Designing an antibody Fv against a PRC-barrel domain-containing protein from Clostridia

Target sequence: MEDRGLDFKHKEVVNINDGKRLGFVQDVCADLESGKITSIIVPGRNNKFLSLFSDNNDIVIPWEHIHCIGEDLILVKI

Starting Fv, numbered sequentially along each chain: VH: QVQLVQSGGGVVQPGRSLKLSCLASGYTFTDYRMNWVKQRPGRGLEWIGRIRPENGRLHYNQDFKDRFTISRDKSKNTLYLQMNSLRPEDTAVYYCARIDGFSISDWGQGTLVTVSS VL: DIQMTQSPSTLSASVGDRVTITCKASENISIVASWYQQKPGKAPKLLIYGGSKLETGVPSRFSGSGSGTDFTLTISSLQPDDFATYYCGQYFVSPTTFGQGTKVEVK

Backbone model:
């Protein structure tokens, strides 16, 4: 297991394509066997249209969409 | 519609303390990180620090960490800057400012602090 | 700490001129760079965010470009209202840092 010294929950996720906030990291998903982070989870915004299609409002962002991880920001491409 | 209204400035003697206020309205106060920024007369912008109002998490510029404290009151939608042991070089306009995404999108009107004997 | 170095420090220009201001970051900051305009006695005003995106209500004569370390603010045809001091800034890494400013003044 790699050391996960970074506190992801304090970081804010921003879509690099439009500069819009997605929210603060709520949780991360990892493969326990490999120890690799597979996705990050942000709370969904209360968009009435999106709420109709989801049992929860969380947004799951696969690791492949992460452009870079800064101290206070996670930049994603979606 | 976002408004940041500042108060609490004035003229003080060296060694004294002063607390600046920044009243936020027009948005959900706890959703956005907030900053304090210093600007000495005729000089550039100098970041003091940032707070996440939801949980009080702080980041400081090392140059200010020992004398300045950022806080907030969520029930009053108000950001504070406590300045202690004031020196003449602290004479400046102080701005509160809101981060939206990866930029400071909204600035208060500024509060002048003058430190002189 | 990431240094933001603006060039030039002062620029003399006439109405109608094309004005270019550059900002160089000491480390890669992706596109997390912004440009601000400040007039005497006023708070800074956001013009450009994300390196190139125009803030709402900002005239289209303002544009930004760049990524990584090199960023440019361009005013395509300078207007009387554009004589001001301009700052770049970054929020990619704490501490947040700003360029030293570029004063655009009447030639």
């Amino acid at each position: 297991m790699e050391d996960r010294g970074l506190d992801f929950k304090h970081k804010e996720v921003v879509n690099i394509n439009d500069g819009k906030r997605l929210g603060f990291v709520q949780d991360v998903c990892a493969d326990l066997e490999s120890g690799k982070i597979t996705s990050i989870i942000v709370p969904g915004r209360n968009n009435k249209f999106l709420s109709l299609f989801s049992d929860n409002n969380d947004i799951v962002i696969p690791w492949e969409h992460i452009h870079c991880i800064g101290e206070d920001l996670i930049l994603v491409k979606i | 519609q976002v408004q940041l209204v500042q108060s609490g400035g004035g003229v003080v003697q060296p060694g004294r303390s002063l607390k600046l206020s920044c009243l936020a309205s027009g948005y959900t106060f706890t959703d956005y990180r907030m900053n304090w920024v210093k600007q000495r007369p005729g000089r550039g912008l100098e970041w003091i620090g940032r707070i996440r109002p939801e949980n009080g998490r702080l980041h400081y510029n090392q140059d200010f960490k020992d004398r300045f404290t950022i806080s907030r009151d969520k029930s009053k939608n108000t950001l504070y800057l406590q300045m202690n042991s004031l020196r003449p070089e602290d004479t400046a306009v102080y701005y509160c400012a809101r981060i939206d995404g990866f930029s400071i999108s909204d600035w208060g009107q500024g509060t002048l602090v003058t430190v002189s004997s | 700490d990431i240094q933001m170095t603006q060039s030039p420090s002062t620029l003399s220009a006439s109405v109608g001129d094309r004005v270019t201001i550059t900002c160089k970051a000491s480390e890669n900051i992706s596109i997390v760079a912004s440009w601000y305009q400040q007039k005497p006695g006023k708070a800074p005003k956001l013009l450009i965010y994300g390196g190139s995106k125009l803030e709402t209500g900002v005239p289209s004569r303002f544009s930004g470009s760049g990524s990584g370390t090199d960023f440019t603010l361009t005013i395509s045809s300078l207007q009387p209202d554009d004589f001001a001091t301009y700052y770049c800034g970054q929020y990619f890494v704490s501490p947040t840092t700003f360029g030293q400013g570029t004063k655009v003044e009447v030639k």

All structures and binding outcomes here come from computational prediction, and none has been measured experimentally.

Step 1. The mutation is VH F102L, in CDR-H3, where the phenylalanine packs against target V14 and G19. It is predicted to boost binding and is carried forward. Leucine touches the same residues, so the contacts leave the gain unexplained, though a smaller, more flexible side chain may fit this strand surface better.

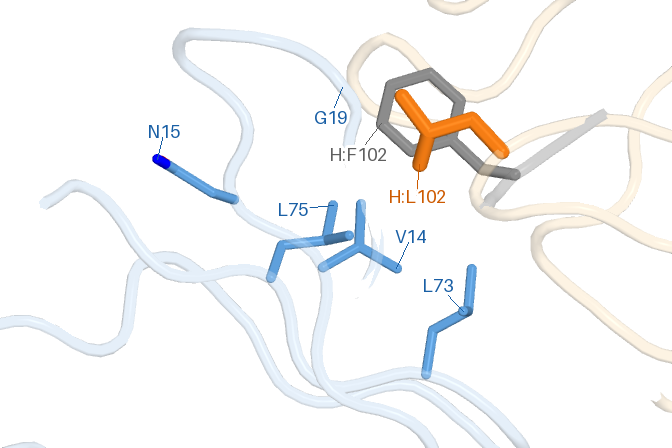
VH F102L near target V14, G19, L73 and L75, with the old side chain gray, the new one orange and target residues blue. The close-ups each come from a single predicted structure, whose polar contacts are dashed; the text goes by what most predictions agree on, which may be fewer bonds.

Step 2. VH R50D, VH G101N and VL I31M come together. Beforehand, VH R50 forms a salt bridge with target D72, VH G101 grazes target V14 and R21, and VL I31 contacts target I16. Expected affinity is about unchanged, so none is kept. The pose shifts, and VH N101 packs on target K20 and hydrogen-bonds to the R21 backbone, while VH D50 loses the salt bridge. Gains and losses may cancel.

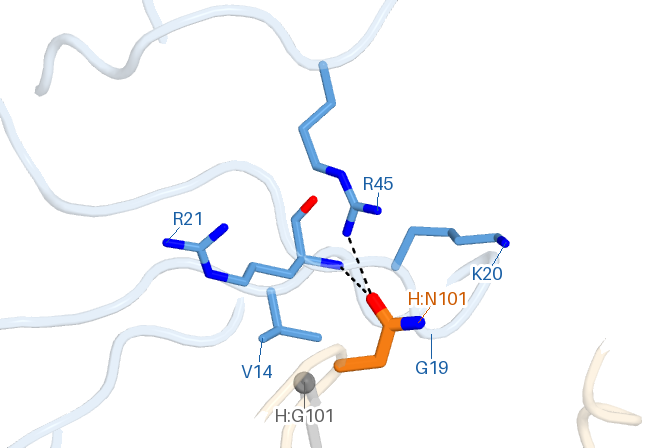
VH G101N near target K20 and R21.

Step 3. VL I31L alters the CDR-L1 residue resting on target I16. Predicted binding holds level, and isoleucine stays. Leucine makes the same contact, suggesting that either hydrophobic shape serves.

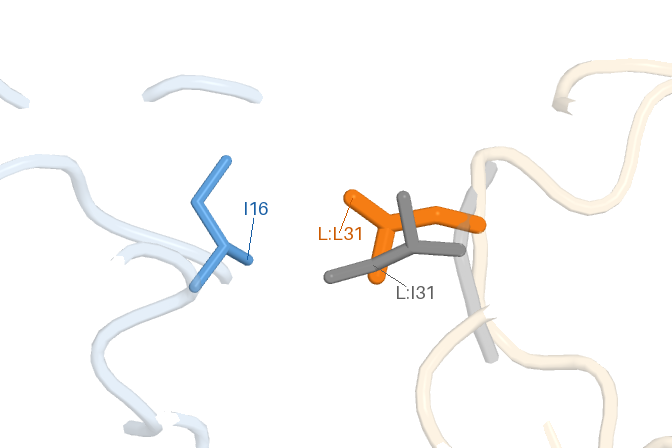
VL I31L beside target I16.

Step 4. VH R57N replaces a CDR-H2 arginine that packs against and hydrogen-bonds to target H10, in a helix. The mutation is expected to leave affinity much the same and is dropped. Asparagine retains the packing without the hydrogen bond, so that bond probably adds little.

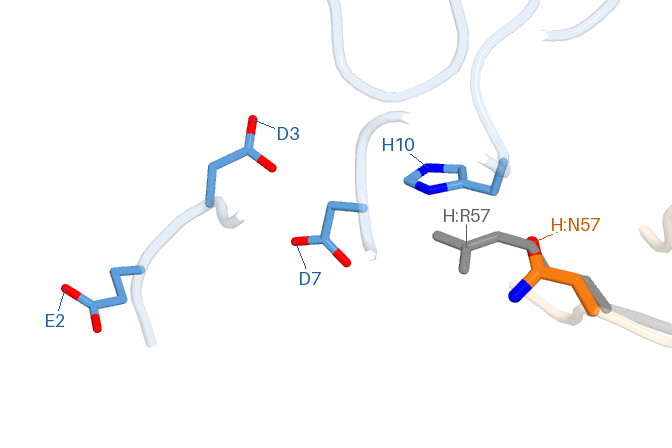
VH R57N near target H10.

Step 5. In CDR-L1, VL S30D changes a serine that only brushes target H67, C68 and L75. Binding is predicted to get a boost, making this the best design so far. Aspartate hydrogen-bonds to target H67 and packs on L75. Its carboxylate, a good partner for histidine, likely reaches where serine falls short.

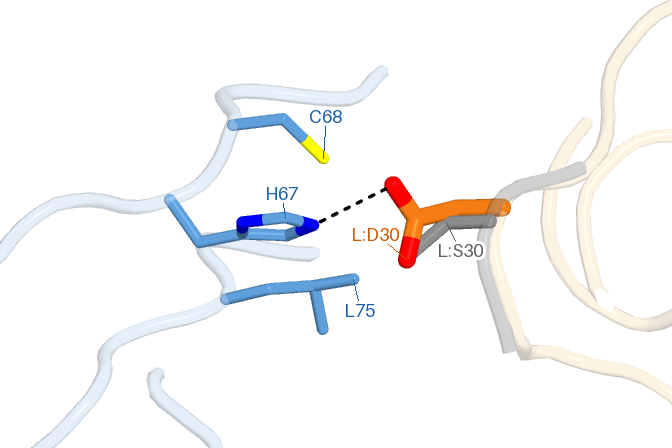
VL S30D with target H67, C68 and L75.

Step 6. This step combines VH R50N, VH R57S and VL S94D. The old residues respectively pair with target D72, pack on H10 and make a backbone hydrogen bond to E71. The set is expected to reduce affinity and is discarded. VH N50 retains only a hydrogen bond to target D72, VH S57 loses steady contact, and VL D94 sits near target E71 and D72. Repulsion from this acidic loop is plausible, though not isolated.

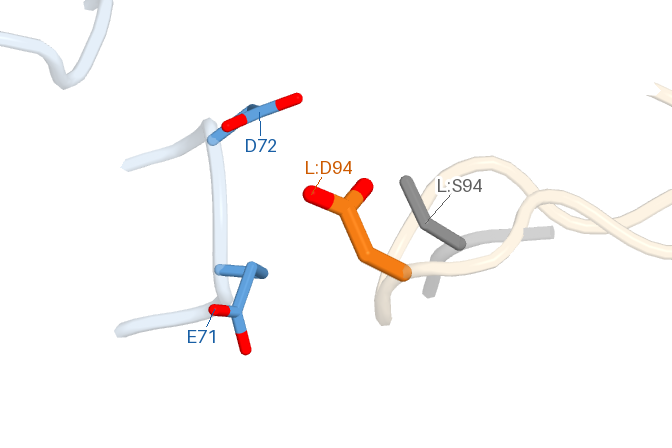
VL S94D beside target E71 and D72.

Step 7. VH R52K and VH R57K replace arginines lying on target F24 and H10, while VL F92V replaces a CDR-L3 ring lying on target C68 and G70. Together they are predicted to diminish binding sharply, and all are dropped. Both lysines preserve the packing, but VL V92 merely skims target L73. Lost hydrophobic coverage may be responsible, although the lysines could contribute.

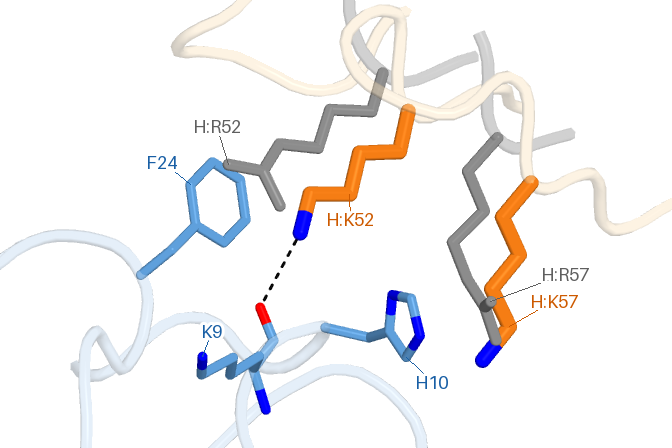
VH R52K and R57K with target K9, H10 and F24.

Step 8. The mutations are VH I99T, VH G101N and VL K53Y. VH I99 has no steady contact and VH G101 only faint ones, while VL K53, in CDR-L2, hydrogen-bonds to the target I16 backbone and packs on D18 and G19. The trio is expected to enhance affinity and joins the best design so far. VH T99 grazes target E12, VH N101 again engages target K20 and the R21 backbone, and VL Y53 adds packing and a backbone hydrogen bond at target N17. Broader coverage probably helps, but no single mutation can take the credit.

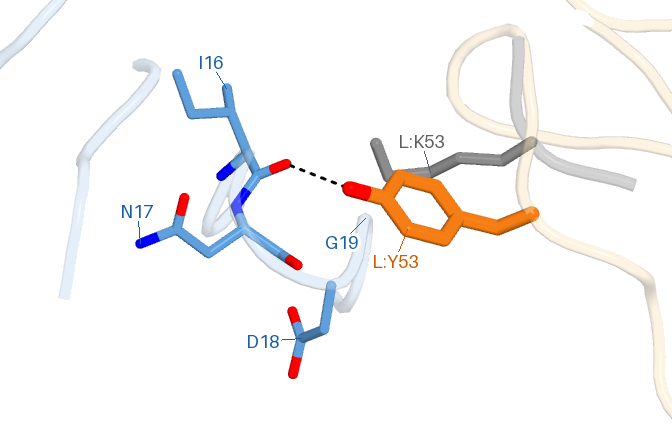
VL K53Y against target I16, N17, D18 and G19.

Step 9. VH R33L, VH N101G and VL Y53R are made together. VH R33, in CDR-H1, forms a salt bridge with target E12, hydrogen-bonds to the H10 and D72 backbones and packs on F24. VH N101 holds target K20 and R21, and VL Y53 covers target I16 through G19. The combination is predicted to diminish binding and is set aside. In a shifted pose, VL R53 keeps most contacts, VH L33 keeps only target F24, and VH G101 makes little contact. The missing polar bonds are a likely cost.

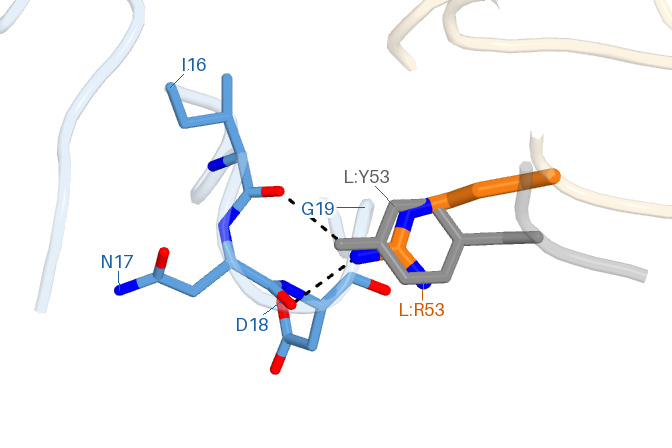
VL Y53R against target I16, N17, D18 and G19.

Step 10. VH Y32L changes a CDR-H1 tyrosine that packs on target R21. Reduced affinity is expected, so tyrosine stays. Leucine still touches that arginine, but an aromatic face may suit its flat, charged end better.

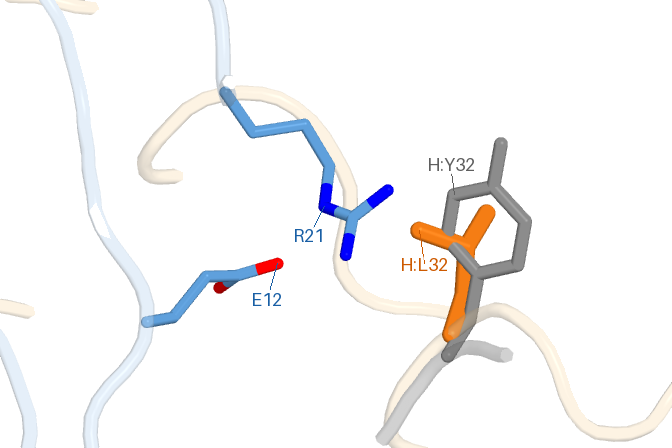
VH Y32L near target E12 and R21.

Step 11. VL Y49S concerns a framework tyrosine that lies across target G19 and K20 and hydrogen-bonds to K20. It is predicted to diminish binding greatly and is not kept. Serine makes no steady contact, and nearby VL Y53 loses its hold on target N17. The ring probably both covers the strand and supports its neighbor.

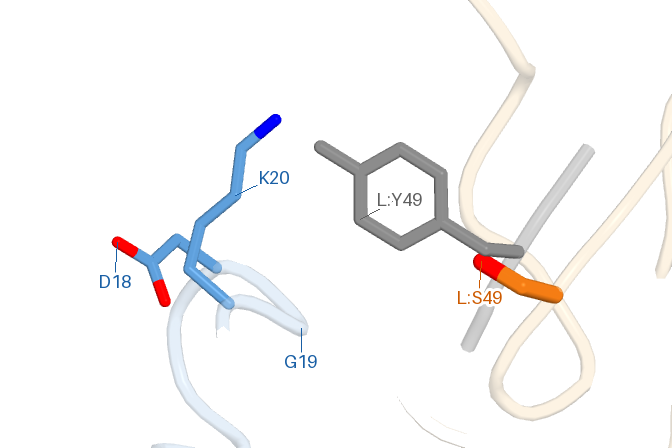
VL Y49S near target D18, G19 and K20.

Step 12. VL Y53S replaces the tyrosine spanning target I16 through G19, with its backbone hydrogen bonds to I16 and N17. Expected affinity hardly moves, and tyrosine is retained. Serine instead hydrogen-bonds to the target D18 backbone. The ring thus seems dispensable, a caution against crediting it for step 8.

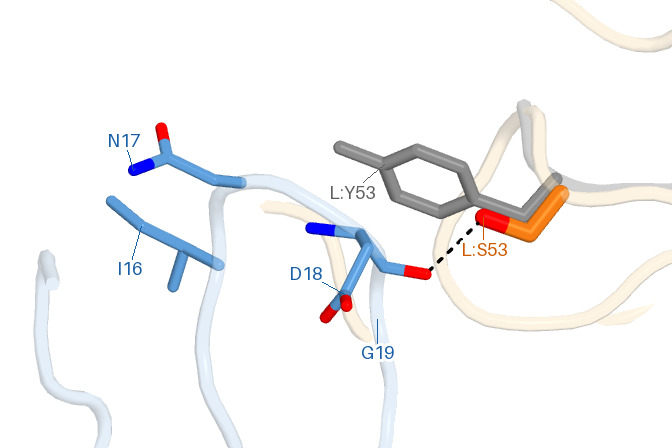
VL Y53S beside target I16, N17, D18 and G19.

Step 13. In CDR-H2, VH H59W swaps a histidine that packs against and hydrogen-bonds to target D72. No appreciable change in binding is predicted, so histidine remains. Tryptophan makes both contacts too, presumably because it also offers a ring with an NH donor.

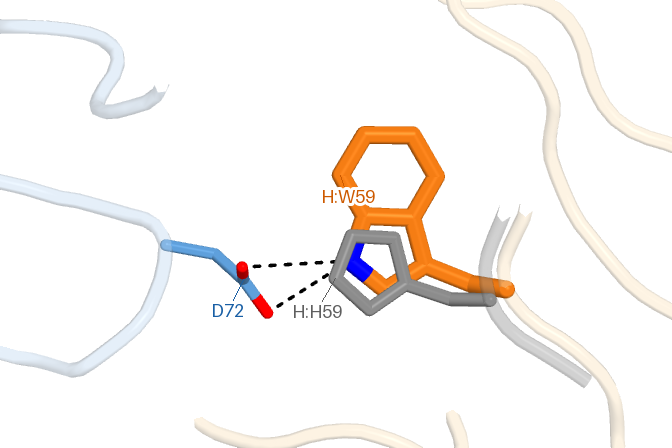
VH H59W beside target D72.

Step 14. VH L102F restores the starting residue where leucine now touches target E12, V14 and L73. This is expected to reduce affinity, and leucine stays. Phenylalanine has the same partners, so the contacts again give no explanation, but the preference agrees with step 1.

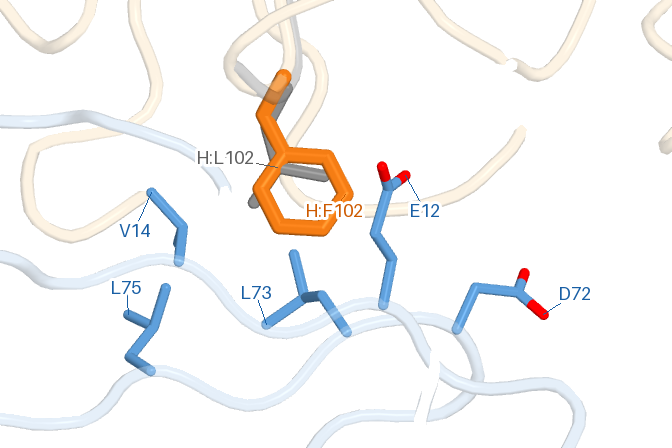
VH L102F among target E12, V14 and L73.

Step 15. VH R57N, VH L102V and VL Y49Q alter residues contacting, respectively, target H10, the E12/V14/L73 patch, and G19 and K20. The set is predicted to diminish binding severely and is discarded. VH N57 still touches target H10, VH V102 reaches only V14, and VL Q49 just hydrogen-bonds to the G19 backbone. Since VH R57N alone was neutral earlier, lost packing at the other two positions is the likelier cause.

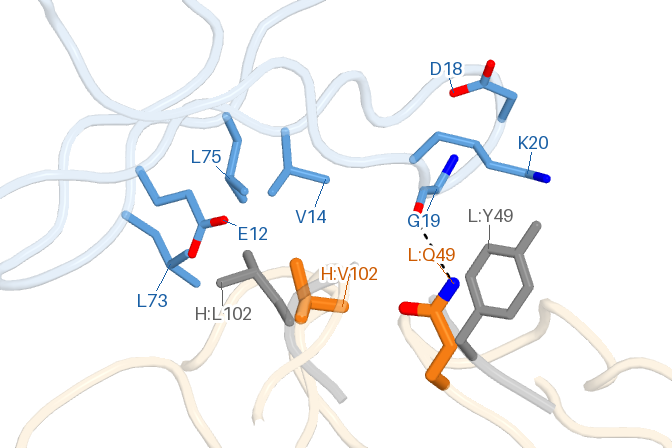
VH L102V and VL Y49Q near target E12, V14, G19, K20 and L73.

Step 16. VH N101G, VH L102F and VL D30S revert residues that engage, respectively, target K20 and R21, the V14 patch, and H67 and L75. A large reduction in affinity is expected, and none is kept. The hydrogen bonds from these positions to target R21 and H67 vanish, and VH F102 now touches target V14, I16 and G19. Several losses probably add up, consistent with steps 5 and 14.

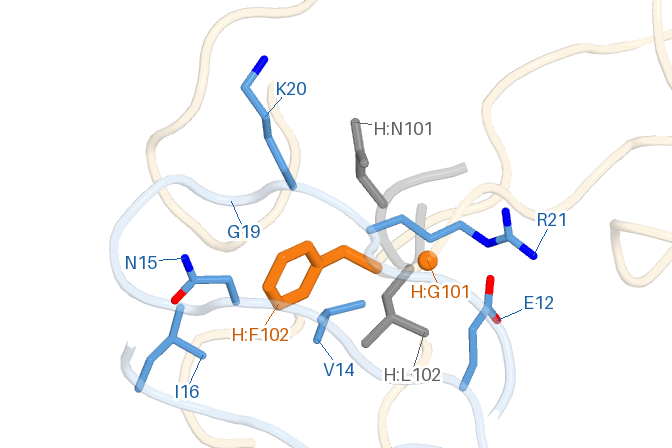
VH L102F and N101G near target V14, G19, K20 and R21.

The best design overall comes from step 8 and carries VH I99T, G101N and F102L with VL S30D and K53Y. It is predicted to bind far better than the start, with a confidently modelled interface.

Final Fv: VH: QVQLVQSGGGVVQPGRSLKLSCLASGYTFTDYRMNWVKQRPGRGLEWIGRIRPENGRLHYNQDFKDRFTISRDKSKNTLYLQMNSLRPEDTAVYYCARTDNLSISDWGQGTLVTVSS VL: DIQMTQSPSTLSASVGDRVTITCKASENIDIVASWYQQKPGKAPKLLIYGGSYLETGVPSRFSGSGSGTDFTLTISSLQPDDFATYYCGQYFVSPTTFGQGTKVEVK

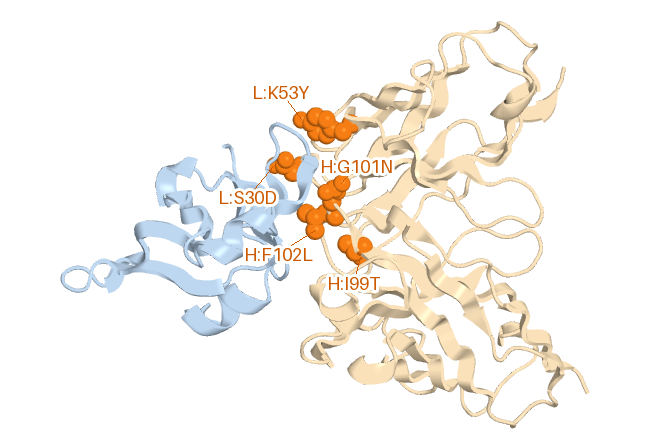
The final complex, with the target pale blue, the binder pale orange and the mutated side chains as orange spheres.

Against this target, the predictions favor tyrosine at VL 49 over target G19 and K20, tyrosine at VH 32 against target R21, leucine at VH 102 on target V14 and L73, and aspartate at VL 30 facing target H67. With evidence only from combined mutations, they also favor arginine at VH 33 for target E12, asparagine at VH 101 for the target R21 backbone, and phenylalanine at VL 92 over target C68. VL 31, VL 53, VH 57 and VH 59 each tolerate the single substitution tried. The predictions argue against shrinking VL Y49 or VH Y32, against phenylalanine at VH 102 and, more tentatively, against placing an acid beside target E71 and D72.